This post follows a nanobody design against the flagellar protein FliT from Natronospira.

Target sequence: MAAVFEQEWLERLPLPRRALLERVAELQTEIAEAAAGGDWVRTSELERQRAGKLHQLYRNLDSLSGEEGEALAEVTRRLIEEDRALVDRVARERDRLGVELGSLRRGQRAVDAYTRHAEG

Starting nanobody, numbered sequentially along the chain: EVQLVESGGGTVQPGGSLRLSCEVSGTTYGEFLRGWDRQAPGKQRELVATIIGSGAKNYADSVKGRFAISRDKDKNTVYLEMNNLKPEDTAVYYCDVLSADFWFLSAHRSWGQGTQVTVSS

In silico complex, binder last:
């Protein structure tokens, strides 16, 4: 978590939002691990949890001070970069397992839902 | 359902300026962020600028001081003012919208076709 986000930005955020960021980072690691293992049901469950934490992270933005808003904007830029890396990793694991086994359409469906849900 | 239409791209000389627009049609319940990504040939997408619901803005280091993001809530439109353009700014620029309905922050940007910006001498 600290290595992903600059400490100075985290310190300016309210504690509840810092806790949510910590959960998001943990979930991102778990998602990558589940995808690497081909556990597409768990991957989908973890992404739902991550989406819920992201939703909570961005609630009530009007209540933030200018300094808190700036910190959140800085963290958000990094979080979006991490999100892209996660999507790319999940897609690569799907392709790797799909090429190796040819017939694992359940895994492809879960990854497609994961990717398509984020698009919609 | 949400649809994104980027416009305002084009070809300019180094040092030139462009203004990109992103119109959003449909309703994004719980929307909390708008932004601009870009992707040059053979490179990964780069997040260029964001604006969150509080009005706070963020920029990639490569564009700070040259680019400015803004939002017109009445027209549901986000702009990217690009000044002092450089050849390395050449890319397809994509608009981003994040709302409570999205699972991944980055995947929603695939809704638009993007707008080409080319900076050449």
């Amino acid at each position: 978590m600290a290595a992903v986000f600059e400490q100075e930005w985290l310190e300016r955020l309210p504690l509840p939002r810092r806790a949510l960021l910590e959960r998001v980072a943990e979930l991102q690691t778990e998602i990558a691990e589940a995808a690497a293992g081909g556990d597409w049901v768990r991957t989908s469950e973890l992404e739902r949890q991550r989406a819920g934490k992201l939703h909570q992270l961005y609630r009530n933005l009007d209540s933030l001070s200018g300094e808190e808003g700036e910190a959140l904007a800085e963290v958000t830029r990094r979080l979006i970069e991490e999100d892209r890396a996660l999507v790319d990793r999940v897609a690569r694991e799907r392709d790797r397992l799909g090429v190796e086994l040819g017939s694992l359409r359940r895994g492809q469906r879960a990854v497609d839902a994961y990717t398509r849900h984020a698009e919609g | 359902e949400v649809q994104l239409v980027e416009s305002g791209g084009g070809t300019v000389q180094p040092g030139g300026s462009l203004r990109l627009s992103c119109e959003v049609s449909g309703t994004t319940y719980g929307e909390f962020l708008r932004g601009w990504d870009r992707q040059a040939p053979g490179k990964q997408r780069e997040l260029v600028a964001t604006i969150i619901g509080s009005g706070a803005k963020n920029y990639a280091d490569s564009v700070k001081g040259r680019f400015a993001i803004s939002r017109d809530k009445d027209k549901n439109t986000v702009y990217l003012e690009m000044n002092n353009l450089k050849p390395e700014d050449t890319a397809v620029y994509y608009c981003d919208v994040l709302s409570a309905d999205f699972w991944f922050l980055s995947a929603h940007r695939s809704w638009g076709q993007g707008t080409q910006v080319t900076v050449s001498s």

Every structure and every outcome below comes from a prediction model's scoring of the interface, and nothing here has been tested in the lab.

## Trial 1: A56F

The first substitution was in CDR2, one of the nanobody's three binding loops. A56 is a small residue, and in the starting design it rested against G69 of the target. A56F replaced its single methyl group with a large aromatic ring.

The variant was superior by the score and became the current lead, so F56 was carried forward. The ring kept the contact with target G69 and added one with target L64, while the nanobody as a whole settled into a somewhat different pose. A107, in CDR3, lost its contact with target A118. The likely reason for the gain is size: phenylalanine can cover greasy surface that alanine is too short to reach.

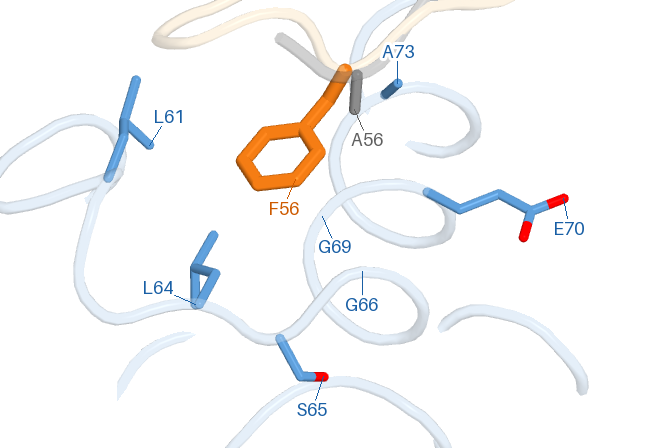
A56F in close-up, with the old alanine in gray, the new phenylalanine in orange, and target residues including L61, L64, G69 and A73 in blue. Dashes in these pictures mark polar contacts in a single prediction; the text counts only contacts that most of the models share.

## Trial 2: S106F

S106 lies in CDR3 and had no lasting contact with the target. S106F put a bulky, water-avoiding ring where there had been a small polar side chain.

By the score, the two designs were level, and the lead stayed as it was. F106 found no lasting partner on the target either, which probably explains the flat result: a larger side chain adds little if it has nothing to press against.

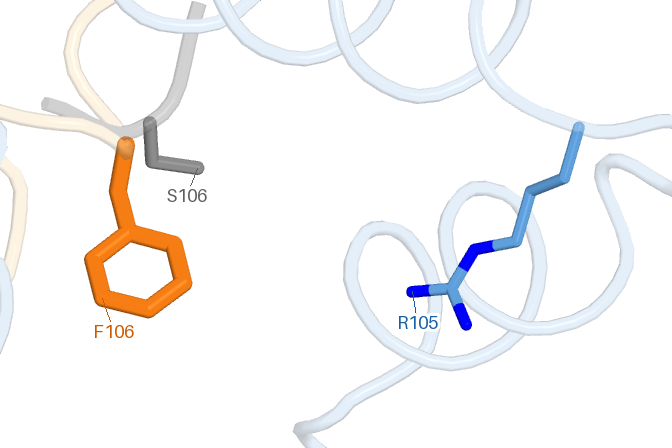
S106F in close-up, with target residue R105 drawn.

## Trial 3: F104L

F104, also in CDR3, lay against L54 and D83 of the target. F104L kept the side chain hydrophobic but gave up the aromatic ring for a smaller, branched one.

This variant scored about the same as the current lead, which therefore kept F104. L104 made only light contact with target D83 and V87, but the neighboring W103 picked up a contact with target I80. That new contact may have offset what the smaller side chain gave up.

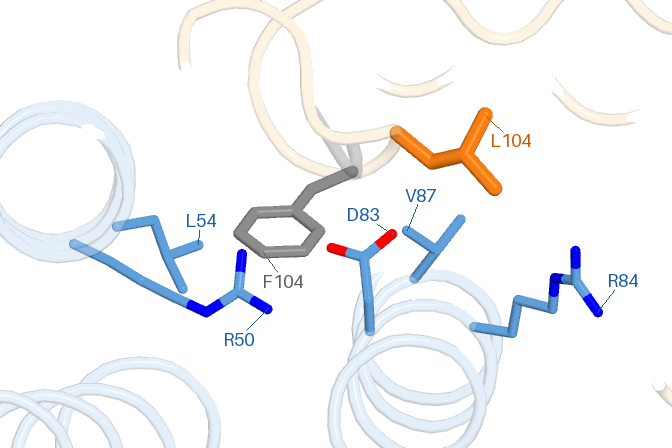
F104L in close-up, with target residues R50, L54, D83, R84 and V87 drawn.

## Trial 4: I52L + F56Y + N58D

Three CDR2 substitutions came together here. In the current lead, I52 sat against target L72 and A73, and F56 against L64 and G69. N58 touched A73 and E74 and hydrogen-bonded to E74 and R77. I52L was a subtle change of shape, F56Y added a hydroxyl group to the ring, and N58D exchanged a neutral side chain for a negatively charged one.

The combination was far inferior by the score, and none of it was kept. The model no longer placed the nanobody clearly enough for its new contacts to be read. One possible contributor is the negative charge of D58 close to target E74, but with three changes made at once, the blame can't be assigned.

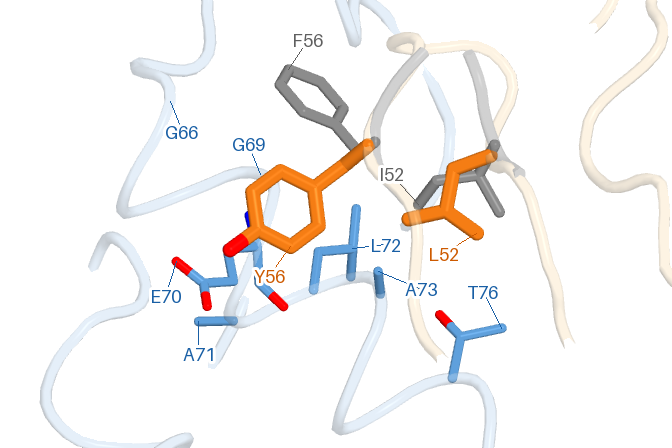
F56Y and I52L in close-up, with the variant laid onto the earlier design's pose and target residues including G69, L72, A73 and T76 drawn.

## Trial 5: N58A

N58 came up again, this time alone. It still touched target A73 and E74 and hydrogen-bonded to E74 and R77. N58A removed the polar group that made those hydrogen bonds and left only a methyl.

Despite that loss, the variant was superior by the score. It became the current lead, now carrying F56 and A58. A58 rested against target A73, E74 and R77. Nearby, T50 gained a contact with R77, and K64 formed a salt bridge with E74. A smaller side chain may simply fit this spot better, with the surrounding residues supplying the polar contacts.

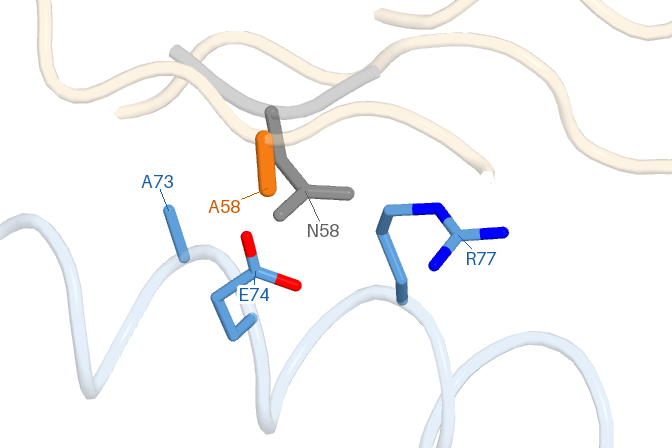
N58A in close-up, with target residues A73, E74 and R77 drawn.

## Trial 6: S106F

With the lead changed, S106F was tried a second time. S106 still had no lasting contact with the target.

The score again showed no real difference, and S106 stayed. This time the ring did reach the target, lying against D83 and R84. Both are charged residues, and an uncharged ring can't pair with either, which may be why the added contact brought no predicted benefit.

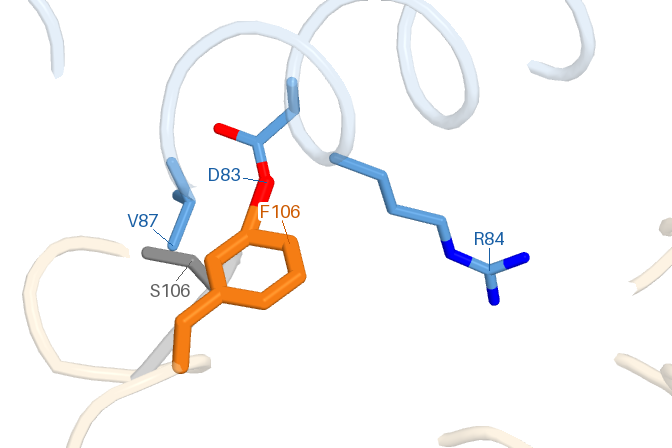
S106F in close-up on the newer lead, with target residues D83, R84 and V87 drawn.

## Trial 7: A58E

A58 now sat against target A73, E74 and R77. A58E introduced a long, negatively charged side chain between a target residue of the same charge, E74, and one of the opposite charge, R77.

The variant was far inferior by the score, so A58 remained. The predicted placement became too uncertain to show what E58 touched. Repulsion from E74 is a plausible cause, as is the extra bulk, and any attraction to R77 evidently did not make up for them.

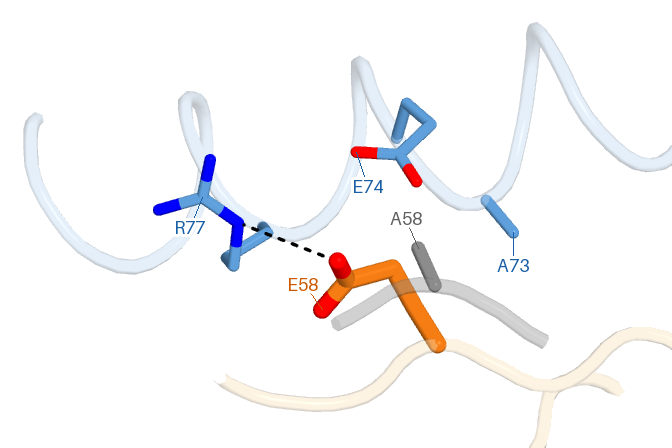
A58E in close-up, with target residues A73, E74 and R77 drawn.

## Trial 8: R109L

R109, near the end of CDR3, sat close to target R84, and both carry a positive charge. R109L removed the binder's half of that clash and put a hydrophobic side chain in its place.

The score barely registered the change, and the lead kept R109. L109 had no lasting contact with the target. Elsewhere, F104 gained contacts with target E47 and L86, while L33 lost its contact with T76. The like charges may have cost little to begin with, leaving little to win by removing one.

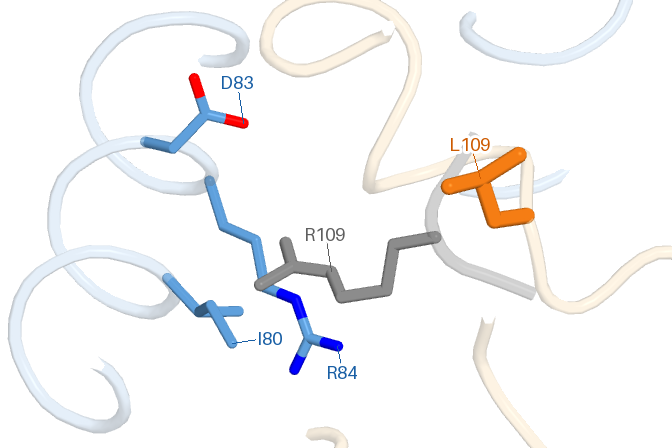
R109L in close-up, with target residues I80, D83 and R84 drawn.

## Trial 9: L105I

L105 in CDR3 made only slight contact with target R50 and D83. L105I kept the same size and greasy character and moved only the branching of the side chain.

The result was a tie by the score, and L105 was retained. On paper the contacts improved: I105 lay against target E47 and V90, its backbone hydrogen-bonded to E47, and R109 formed a salt bridge with D83. The contacts don't explain why this brought no predicted gain.

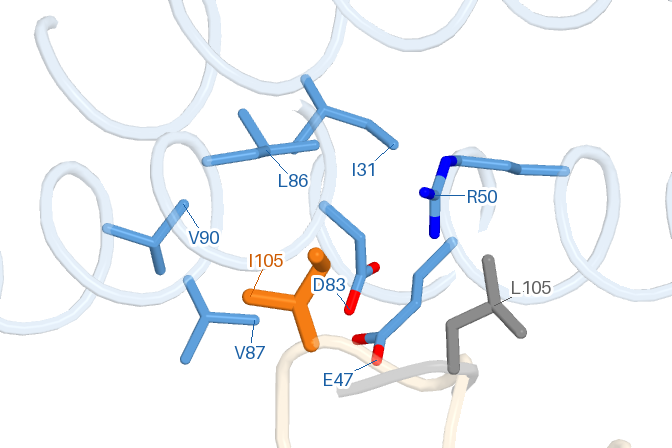
L105I in close-up, with the old binder laid onto the new pose and target residues including E47, R50, D83 and V90 drawn.

## Trial 10: L33I + S54K + W103G

This variant changed three loops at once. L33 in CDR1 touched target T76, S54 in CDR2 made slight contact with D62, and W103 in CDR3 had no lasting contact. L33I reshaped a hydrophobic side chain, S54K added a long, positively charged one, and W103G stripped away a large aromatic ring.

Together they were superior by the score, and all three joined F56 and A58 in the current lead. I33 touched target Y58 as well as T76. K54 lightly touched D62 and L64, and G103 made slight contact with R50, A51 and D83. T50 lost its contact with R77. The positive charge of K54 suits the negative charge of D62, but no variant separated the three substitutions, so the credit has to be shared.

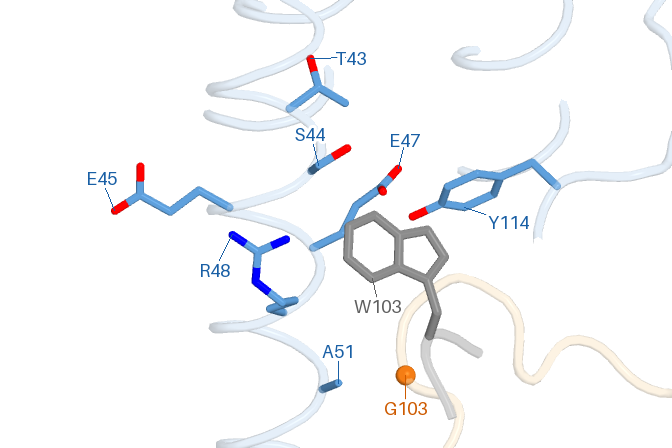
W103G in close-up, with target residues including E47, R48, A51 and Y114 drawn.

## Trial 11: A100G

A100, in CDR3, rested against target L54 and H55. A100G removed its methyl group, leaving no side chain at all.

The variant matched the current lead by the score, and A100 stayed. G100 kept only a slight contact with H55, and the neighboring D101 lost its hydrogen bond to that same histidine. In exchange, L105 gained contacts with target L86 and V87. These gains and losses may roughly cancel.

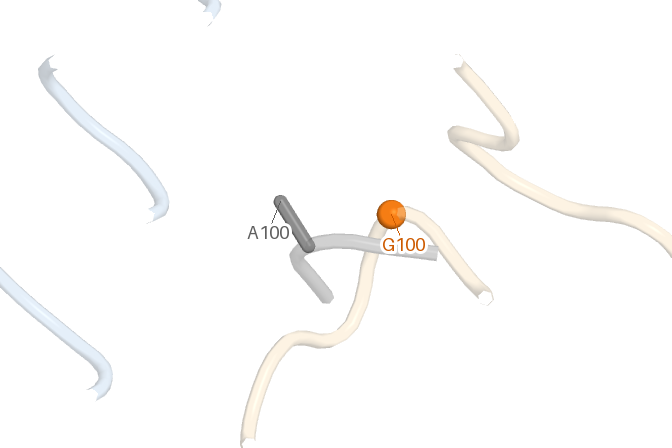
A100G in close-up, with the old binder laid onto the new pose and no target residue close enough to be drawn.

## Trial 12: A58V

A58 still lay against target A73, E74 and R77. A58V added no charge and no polarity, only a little hydrophobic bulk, which makes it a fairly clean test of size.

It was far inferior by the score, and A58 was kept. V58 touched the same three target residues, but L47, in the framework, lost its backbone hydrogen bond to R77. The likeliest reading is that even modest extra bulk at this position disturbs the fit around it.

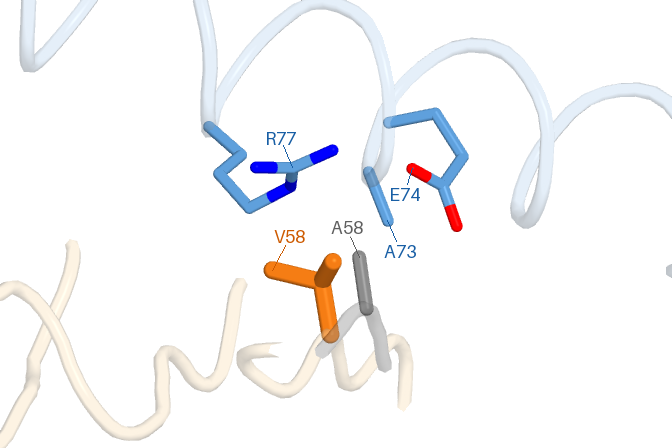
A58V in close-up, with target residues A73, E74 and R77 drawn.

## Trial 13: A58D

The same alanine was then replaced by aspartate. A58D brought a negative charge on a shorter side chain than the glutamate tried earlier.

The variant was inferior by the score, though not drastically, and A58 held its place. D58 touched A73, E74 and R77 and formed a salt bridge with R77. That favorable pairing was apparently not enough, perhaps because the same charge also sits beside the negative E74.

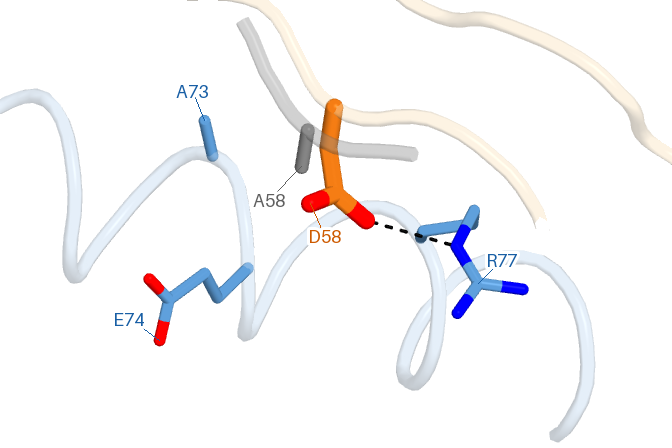
A58D in close-up, with target residues A73, E74 and R77 drawn.

## Trial 14: F56H + A100G + F102P

Here one CDR2 substitution joined two in CDR3. F56 lay against target L64 and G69, A100 against L54 and H55, and F102 had no lasting contact. F56H swapped a greasy ring for a more polar one, A100G removed a methyl group, and F102P put in a rigid proline.

This combination was inferior by the score, and the lead was unchanged. H56 kept G69 and hydrogen-bonded to the backbone of L61, but lost L64. G100 made only slight contact with A51 and H55, P102 touched A51, and L105 gained E47. Losing hydrophobic cover over L64 may have contributed, although the three effects can't be separated.

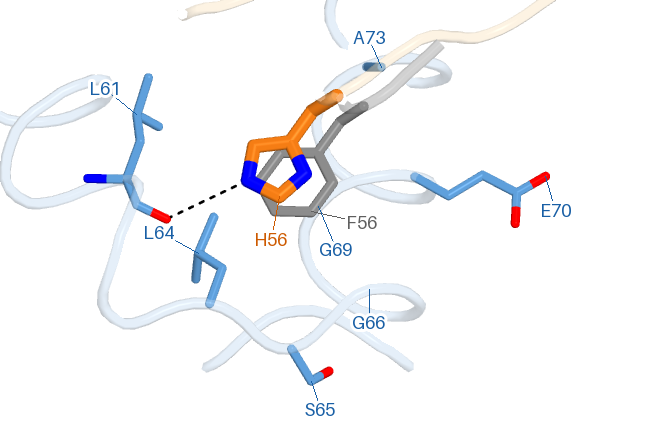
F56H in close-up, with target residues including L61, L64, G69 and A73 drawn.

## Trial 15: I33F

I33, in CDR1, touched target Y58 and T76. I33F traded it for a larger, aromatic side chain.

The score put the two on a par, and I33 stayed. F33 kept T76 and reached I80 but lost Y58, which the neighboring F32 then covered. The two hydrophobic side chains may be interchangeable here because the loop covers much the same surface either way.

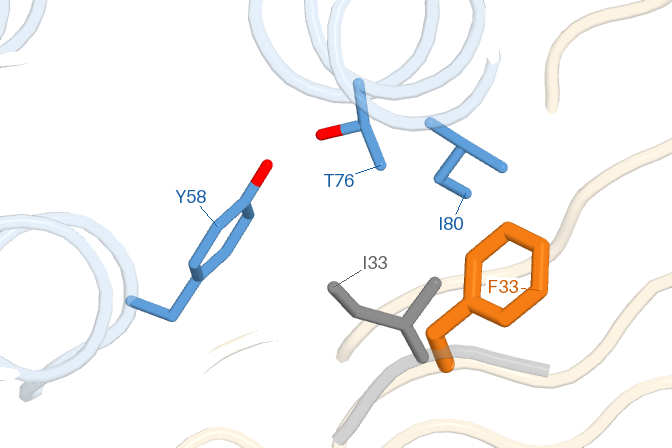
I33F in close-up, with target residues Y58, T76 and I80 drawn.

## The design that came out ahead

The best design overall is the lead set in trial 10, which carries L33I, S54K, A56F, N58A and W103G. By the score it is far superior to the starting nanobody, and the model has moderate confidence in its predicted interface.

Final sequence: EVQLVESGGGTVQPGGSLRLSCEVSGTTYGEFIRGWDRQAPGKQRELVATIIGKGFKAYADSVKGRFAISRDKDKNTVYLEMNNLKPEDTAVYYCDVLSADFGFLSAHRSWGQGTQVTVSS

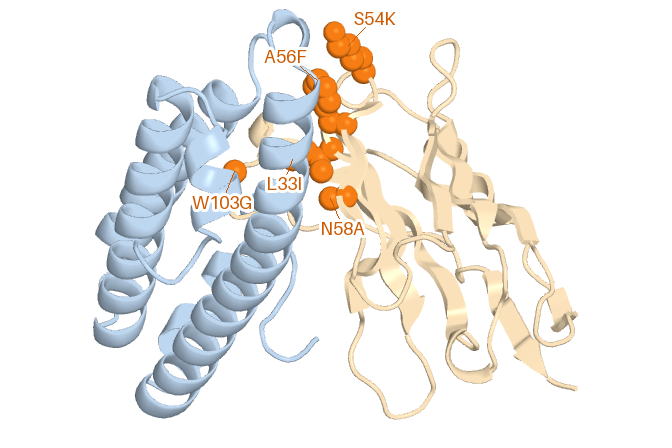
The whole final complex, with the target in pale blue, the binder in pale orange, and the side chains that differ from the start as orange spheres.

## What this target wants from a binder

The clearest lesson is at position 58, beside target A73, E74 and R77. The predictions favor alanine there. Asparagine, valine, aspartate and glutamate all scored worse, even when they formed hydrogen bonds or a salt bridge. Small and uncharged is the safe choice, and both added bulk and negative charge are best avoided.

Position 56 favors a large hydrophobic ring over target L64 and G69. Phenylalanine beat alanine in a direct comparison. Tyrosine and histidine appeared only in losing combinations, so the case against them is weaker.

Position 33 wants a hydrophobic side chain near target Y58, T76 and I80, with isoleucine and phenylalanine about equal. Lysine at 54, near the negative D62, and glycine at 103 belong to a winning combination, but their separate value is unknown.

Much of CDR3 looks tolerant. Single substitutions at 100, 104, 105, 106 and 109 hardly moved the score, even when contacts changed, so a new contact alone is a poor guide to predicted improvement.

Other positions appear to support the interface without having been tested. I52 lies against target L72 and A73, while L47 and L98 cover I80. D37 and D96 form salt bridges with R84, where a negative charge makes chemical sense. The predictions give no reason to disturb these residues, though only new variants could show how much each one matters.